The starting design was an antibody Fv set against a carrier domain-containing protein from Pseudomonas, possibly a single domain of it. All structures and outcomes here are a model's predictions, plausible but untested by experiment.

Target: MGLSVVEISVEAKVAYILSEYLGVSCKLESCLRIVEDLNVDSMGVVEIVVLIGEEFDIEVPPDQVARWRSVMDIINTVQDVLRR

Starting design: VH: QVQLQQSDAELVKPGASVKISCKASGYTSTRYYVHWAKQKPEQGLEWIGYINLSSGSTKYNEKFKGKATLTADKSSSTAYMQLNSLTSEDSAVYFCKRGPKEHWGQGTTLTVSS VL: DIQMTQSPASLSVSVGETVTITCRASENIEYMLAWYQQKQGKSPQLLVYAAAALADGVPSRFSGSGSGTQYSLKINSLQSEDFGSYYCQHAYEPPWTFGGGTRLEIK

Predicted structure:
């Protein structure tokens, strides 16, 4: 192992995906609000659900999506599903 | 499987305009946005900008504002890039791509020659 | 704009060797970095995203690492199909600039 390696963290992957999708900076600041800070509308949330599901090869729980307010909520959903 | 098909190579004269297309086929969530990049011979890649196919929202590298105009036709899942006032500096291969799996179009070669 | 300085510009190596390519960002990009492979006449292909996440179908001999302003792509046990050009790109904030590239050639 010679070098310190960023763990392939859910946080880093989600931030990268959102930055690509939104065409803006989605830094690893997980408190960013999906609607208020990133200006994502309901169609955008649907698209993000698909992107996340494809990236992590998971089925994103609809009841958790309904409660998403921040980037941290997306991260927590992914971590929760992956631990099952 | 998603495929991005770009329009054919173009040979044009200085001062002209060209419109390059990028059509997605197959089902995919990423058909809702497209990124564009330029690659000149003997030079690296440059990011041009981005467009969301659903909303038409765009972002541009400041270097390409006024040179490139990104548009989309949602009904056909096609993104377009128009390049204006062409000079020899615009001769390059232009790529479209979508994430997160980073599928790229095959590239469109533009040659601007007097 | 964030500048990406990639090194080396070219490298001549033999099959089976281990290669490391580096990118330095002009400011902290917080792991928001991708690596691409481009074979001559072809489109770029994603190898690594988010600094260290391997893209689907990419062999495990590829690995990414780094933090802050310094990032690396490592190729263990180089195979003949690994020759070509390599580029880094940050996704920290637009414009999402690329490194200058590294041409990896057979010795």

Binder residues are marked heavy or light, and unmarked residues belong to the target. Numbering runs sequentially along each chain and follows no antibody scheme.

The light chain surrounded Y16 on a target helix, using light M32, light A34, light Y49 and light A91. The heavy chain covered E20 through G23, with heavy K97 forming a salt bridge to E20, and also reached E47 and L51.

## Round 1: heavy S29I, light Y31F, light A53L

Heavy S29 had grazed E47, light Y31 had brushed L28, and light A53 had rested on K13. The variant ranked worse than the start, which remained the running best.

Light L53 added packing against I8, but heavy I29 only skimmed M43 and light F31 found no steady partner. Heavy Y50 lost its packing and hydrogen bond with Y21, which may have outweighed the gains.

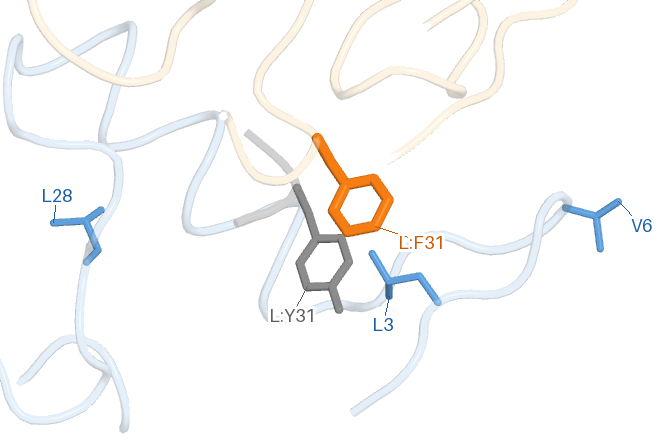
Light Y31F near target L3, V6 and L28, with the old side chain gray, the new one orange and target residues blue. Throughout, dashed lines are the polar contacts of just the one model drawn; the text goes by what most predictions agree on, which may be fewer bonds.

## Round 2: light L33M, light A52L, light A53R

Light L33 had just reached Y16, light A52 had no lasting contact, and light A53 lay against K13. Predicted affinity fell sharply, and the start was kept.

The model could not place this variant reliably, so no contacts explain the result. An arginine beside positively charged K13 is one plausible liability.

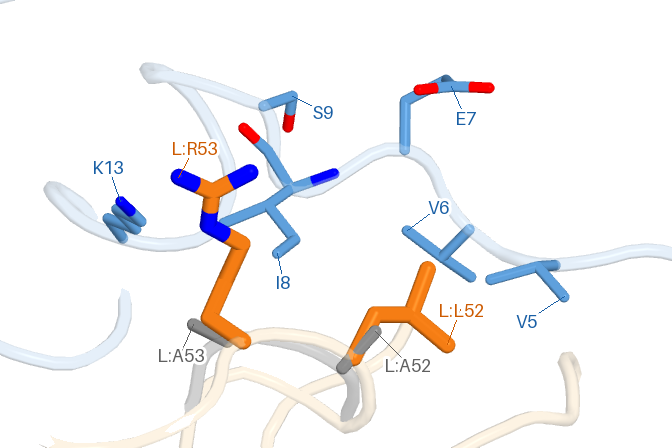
Light A53R and light A52L, laid onto the earlier pose, near target I8, S9 and K13.

## Round 3: heavy Y33W, heavy E102H, light A50L

Heavy Y33 had covered E20 and Y21, heavy E102 sat near the like charge of E20, and light A50 touched A12 and K13. This combination came out behind in the prediction and was dropped.

Heavy W33 hydrogen-bonded to the E20 backbone and heavy H102 to Y16, while light L50 met I8, K13 and Y16. However, the pose shifted, and heavy H35 and heavy Y50 lost their hydrogen bonds. The larger side chains may have displaced the binder.

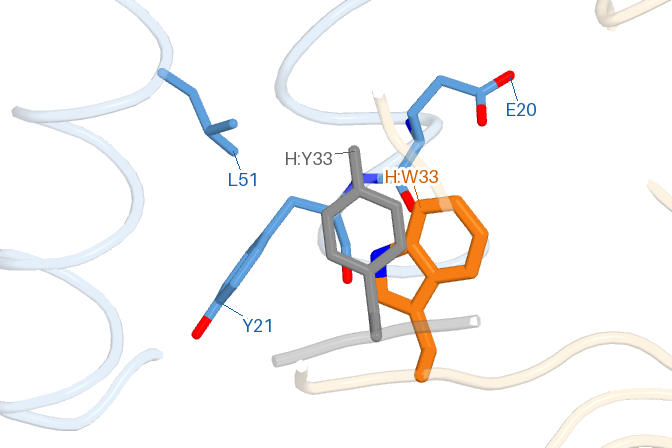
Heavy Y33W with target E20, Y21 and L51.

## Round 4: light L33V, light A91V, light W96R

Light L33 had skimmed Y16, light A91 had packed against it, and light W96 had lain across S19 and G23. Predicted affinity rose, making this the running best.

Light R96 formed a salt bridge with E20, while both valines kept their predecessors' contacts. The pose moved, bringing heavy S29 to E47 and heavy R31 to Y21. Pairing an arginine with the E20 carboxylate is an appealing explanation, although the replacements were not tested separately.

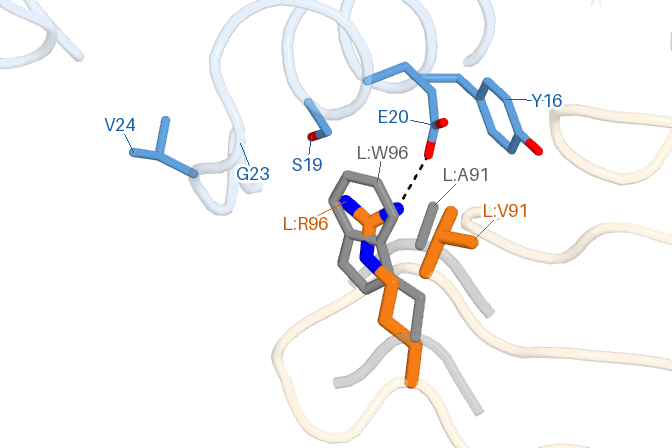
Light W96R and light A91V with target Y16, S19, E20 and G23.

## Round 5: light Y31R, light Y92F

In the running best, light Y31 leaned on I8 and A12, while light Y92 touched K27 and hydrogen-bonded through its backbone to S25. The pair was inferior by the score and was discarded.

Light R31 retained only A12, and light F92 only K27. Light E30 also lost its hydrogen bond to the L28 backbone. An aromatic ring probably suited the nonpolar patch around I8 better than a charged side chain.

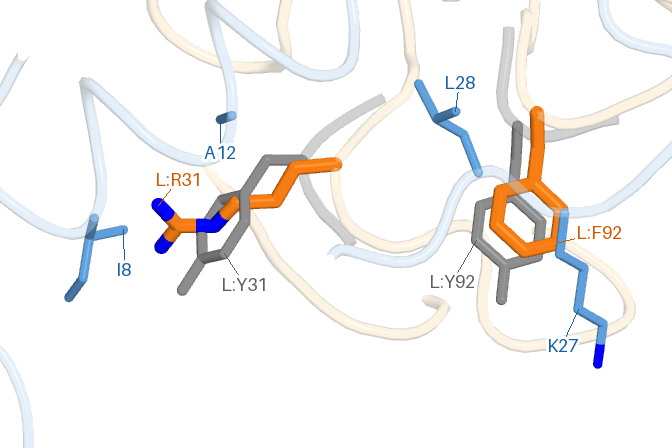
Light Y31R and light Y92F with target I8, A12, K27 and L28.

## Round 6: heavy G99A, light M32L

Heavy G99 had made no consistent contact, and light M32 had packed against A15 and Y16. Together the replacements were predicted to stabilize the complex, and both joined the running best.

Heavy A99 now rested on E20, and light L32 kept both of methionine's partners. Heavy P100 gained E20 and Y21, and heavy K101 gained L51, though heavy Y32 lost packing. Alanine restricts a backbone more than glycine does, so it may have steadied CDR-H3; leucine may also have fitted the helix more snugly.

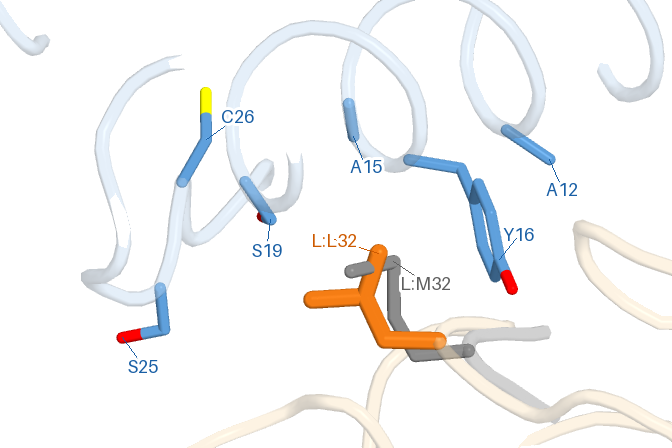
Light M32L with target A12, A15, Y16 and S19.

## Round 7: heavy N52Q, light P94T

Heavy N52 had no regular partner, and light P94 only brushed G23. Predicted affinity was essentially unchanged, so the running best stood.

Neither new side chain engaged the target steadily. Heavy R31 traded its salt bridge with D41 for contacts with L22, and such gains and losses may have cancelled.

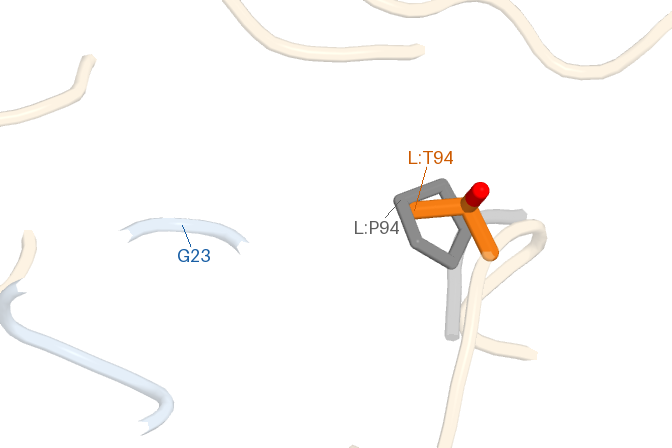
Light P94T near target G23.

## Round 8: heavy E102D, light E30D

Both glutamates had sat near target acids, heavy E102 by E20 and light E30 by E29. Light E30 also packed against K27 and E29 and hydrogen-bonded to the L28 backbone. The variant ranked worse and was set aside.

Heavy D102 had no steady contact, and light D30 formed a salt bridge with K27. Those changes look favorable, but the L28 bond disappeared and heavy K101 lost both L51 and its salt bridge with E54, possibly the greater cost.

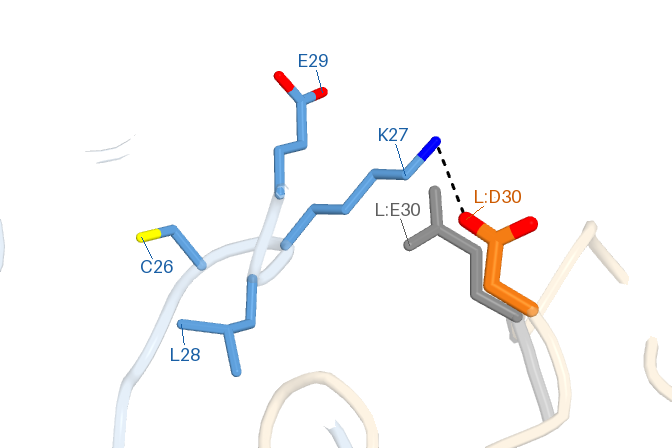
Light E30D with target C26, K27, L28 and E29.

## Round 9: heavy R31K, heavy A99D

Heavy R31 had paired with D41 and packed against M43, while heavy A99 lay on E20. Predicted affinity fell, and neither replacement was kept.

Heavy K31 held neither partner, and heavy D99 scarcely reached E20. The lost salt bridge, an acid placed beside another acid, or both could account for the decline.

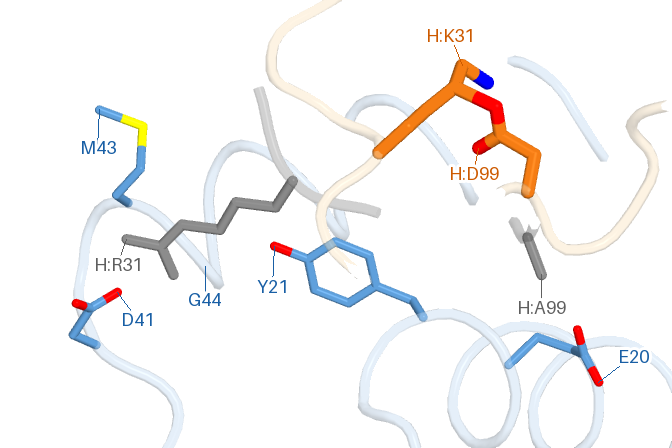
Heavy R31K and heavy A99D with target E20, Y21, D41 and M43.

## Round 10: heavy N52Q, light E30D, light P94T

Heavy N52 had lacked a partner, light E30 had contacted K27 through E29, and light P94 had grazed G23. The variant came out about level in the prediction, leaving the running best in place.

Heavy Q52 and light D30 made no stable contacts, and light T94 only skimmed V24 and S25. The salt bridge from heavy R31 to D41 was also lost, so the contacts do not explain the tie.

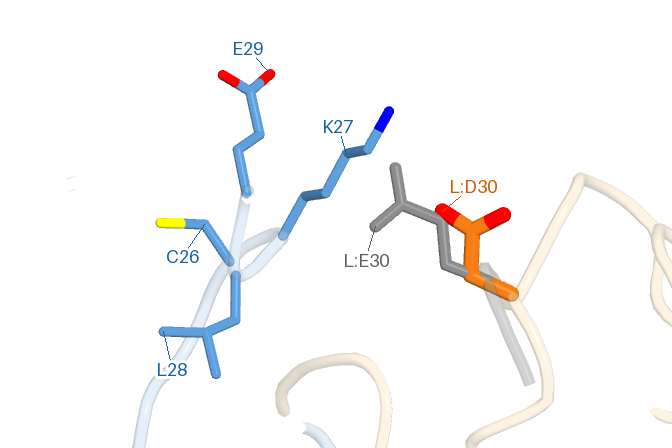
Light E30D beside the target loop from C26 to E29.

## Round 11: heavy R31G, light V91I, light Y92P

Heavy R31 had held D41 and M43, light V91 had touched Y16, and light Y92 had met K27 while bonding through its backbone to S25. The set was predicted to destabilize the complex and was not retained.

Light I91 added E20 and light P92 spread over S19 and G23 through S25, but heavy G31 merely brushed Y21. Glycine cannot form a salt bridge, and proline has no backbone NH to donate. The added packing probably failed to repay the lost polar contacts.

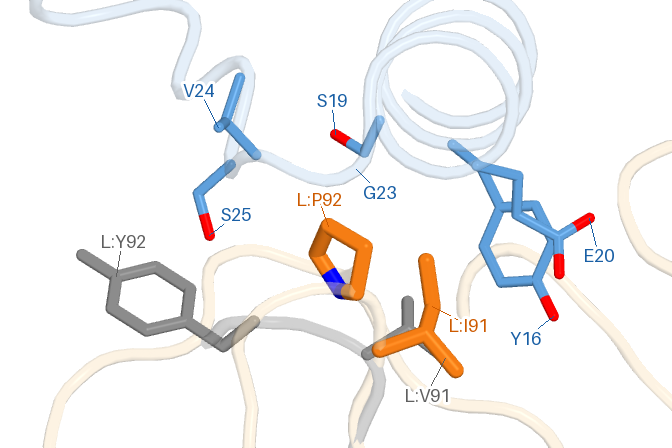
Light Y92P and light V91I with target Y16, S19, E20 and S25, the old binder laid onto the new pose.

## Round 12: light Y31K, light V91Y

Light Y31 had covered I8 and A12, and light V91 had sat against Y16. This pair was far inferior by the score, and the running best was unchanged.

Light K31 left the nonpolar patch. Light Y91 still met Y16, but the pose shifted, separating heavy R31 from D41 and heavy K101 from L51. Tyrosine may have been too large for valine's space, compounding the loss of the ring at light 31.

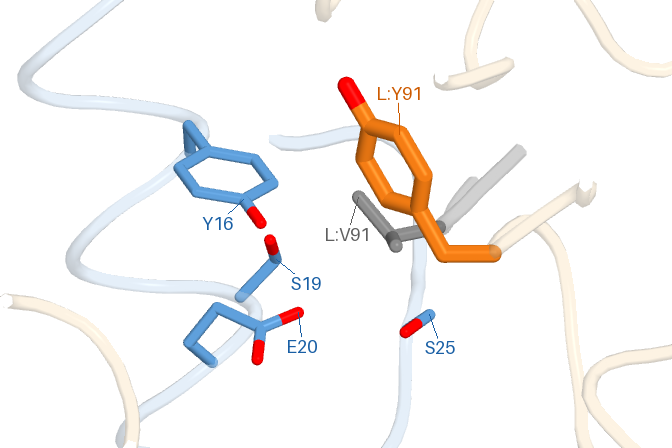
Light V91Y with target Y16, S19, E20 and S25.

## Round 13: heavy Y33I, light Y49E, light R96L

Heavy Y33 had spanned Y21 through G23, bonding to the L22 backbone. Light Y49 had packed against Y16 and hydrogen-bonded to E55, and light R96 had bound E20 and the S19 backbone. The variant ranked far worse and was dropped.

In a shifted pose, heavy I33 touched E20 and Y21, while light L96 had no steady contact. Light E49 gained a salt bridge with K13 but faced the like charge of E55. Removing several polar anchors together likely caused the large decline.

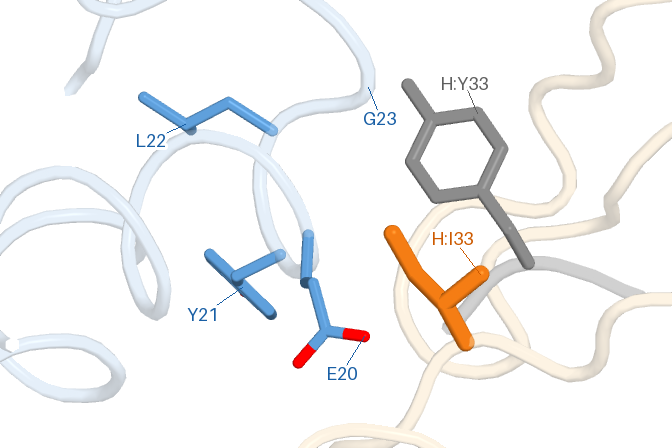
Heavy Y33I with target E20, Y21, L22 and G23.

## Round 14: heavy N52Q, heavy E102D, light E30D

Heavy N52 had no lasting contact, heavy E102 lay near E20, and light E30 ran along K27 through E29. The combination came out ahead in the prediction and became the running best.

Light D30 packed against K27 and formed a salt bridge with it, both acid-to-acid approaches disappeared, and heavy Y32 regained Y21. Unlike in round 8, heavy K101 kept L51 and E54. Only heavy N52Q distinguished those two variants, yet it made no steady contact and had brought no gain in rounds 7 and 10. Its benefit was therefore probably indirect and dependent on the accompanying replacements.

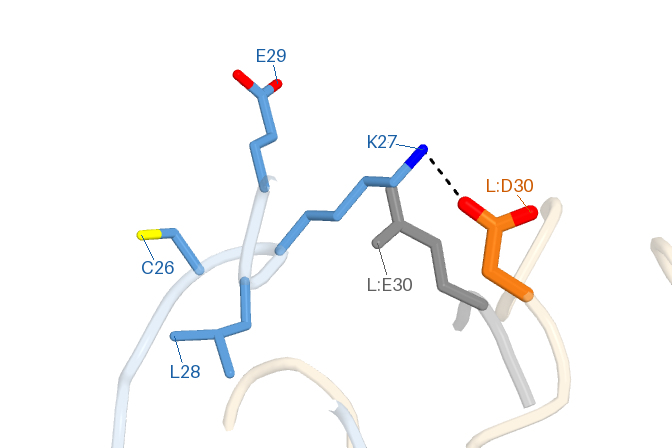
Light E30D alongside target K27, L28 and E29.

## Round 15: heavy R31K, heavy Y50W, light E93H

Heavy R31 had paired with D41 and lain against Y21, M43 and E47. Heavy Y50 had hydrogen-bonded to the G23 backbone, and light E93 had rested on S25. Predicted affinity fell, so the running best stayed.

Heavy K31 kept only D41 and M43, heavy W50 touched G23 without the hydrogen bond, and light H93 just grazed S25 and C26. Each position gave up something, and the losses probably added up.

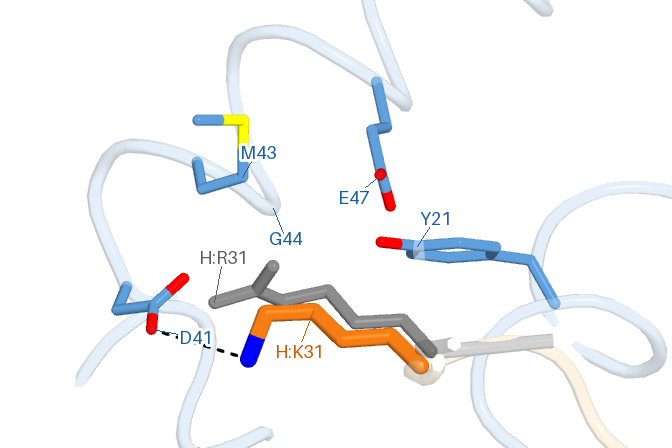
Heavy R31K with target Y21, D41, M43 and E47.

## The resulting design

The best design came from round 14 and ranked far better than the start, with a confidently predicted interface. It carried N52Q, G99A and E102D in the heavy chain, and E30D, M32L, L33V, A91V and W96R in the light chain.

Final design: VH: QVQLQQSDAELVKPGASVKISCKASGYTSTRYYVHWAKQKPEQGLEWIGYIQLSSGSTKYNEKFKGKATLTADKSSSTAYMQLNSLTSEDSAVYFCKRAPKDHWGQGTTLTVSS VL: DIQMTQSPASLSVSVGETVTITCRASENIDYLVAWYQQKQGKSPQLLVYAAAALADGVPSRFSGSGSGTQYSLKINSLQSEDFGSYYCQHVYEPPRTFGGGTRLEIK

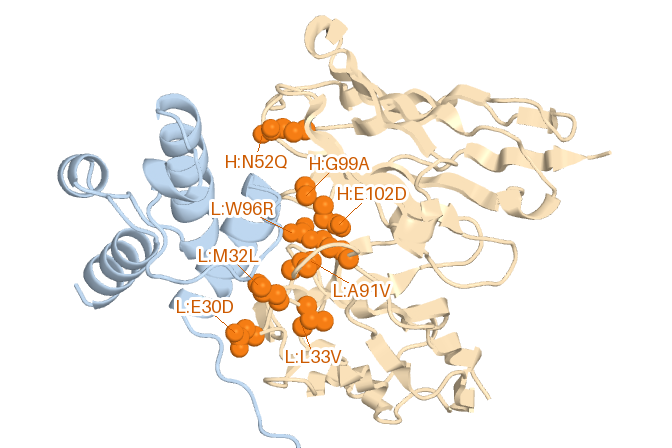
The whole final complex, with the target pale blue, the binder pale orange and side chains that differ from the start as orange spheres.

## What the predictions favored

The modelled interface centered on Y16, E20 and Y21. Around Y16, the predictions favored small to medium nonpolar side chains at light 32, 34, 50 and 91, plus light Y49 reaching E55. At E20, they favored positive charges from light R96 and heavy K97, with compact packing from heavy A99 and heavy P100. Tyrosines at heavy 33 and 50 supplied packing and hydrogen bonds along the stretch from Y21 to G23.

At the edges, the preferred design paired heavy R31 with D41, heavy K101 with E54, and light Y31 with the nonpolar patch around A12. Light D30 opposite K27 was favored only in combination with heavy Q52 and heavy D102.

Because replacements always came in groups, the warnings are tentative. The predictions argued against extra bulk at light 50, 53 or 91, a positive charge at light 31, an acid at heavy 99 or light 49, and giving up the arginines at heavy 31 and light 96.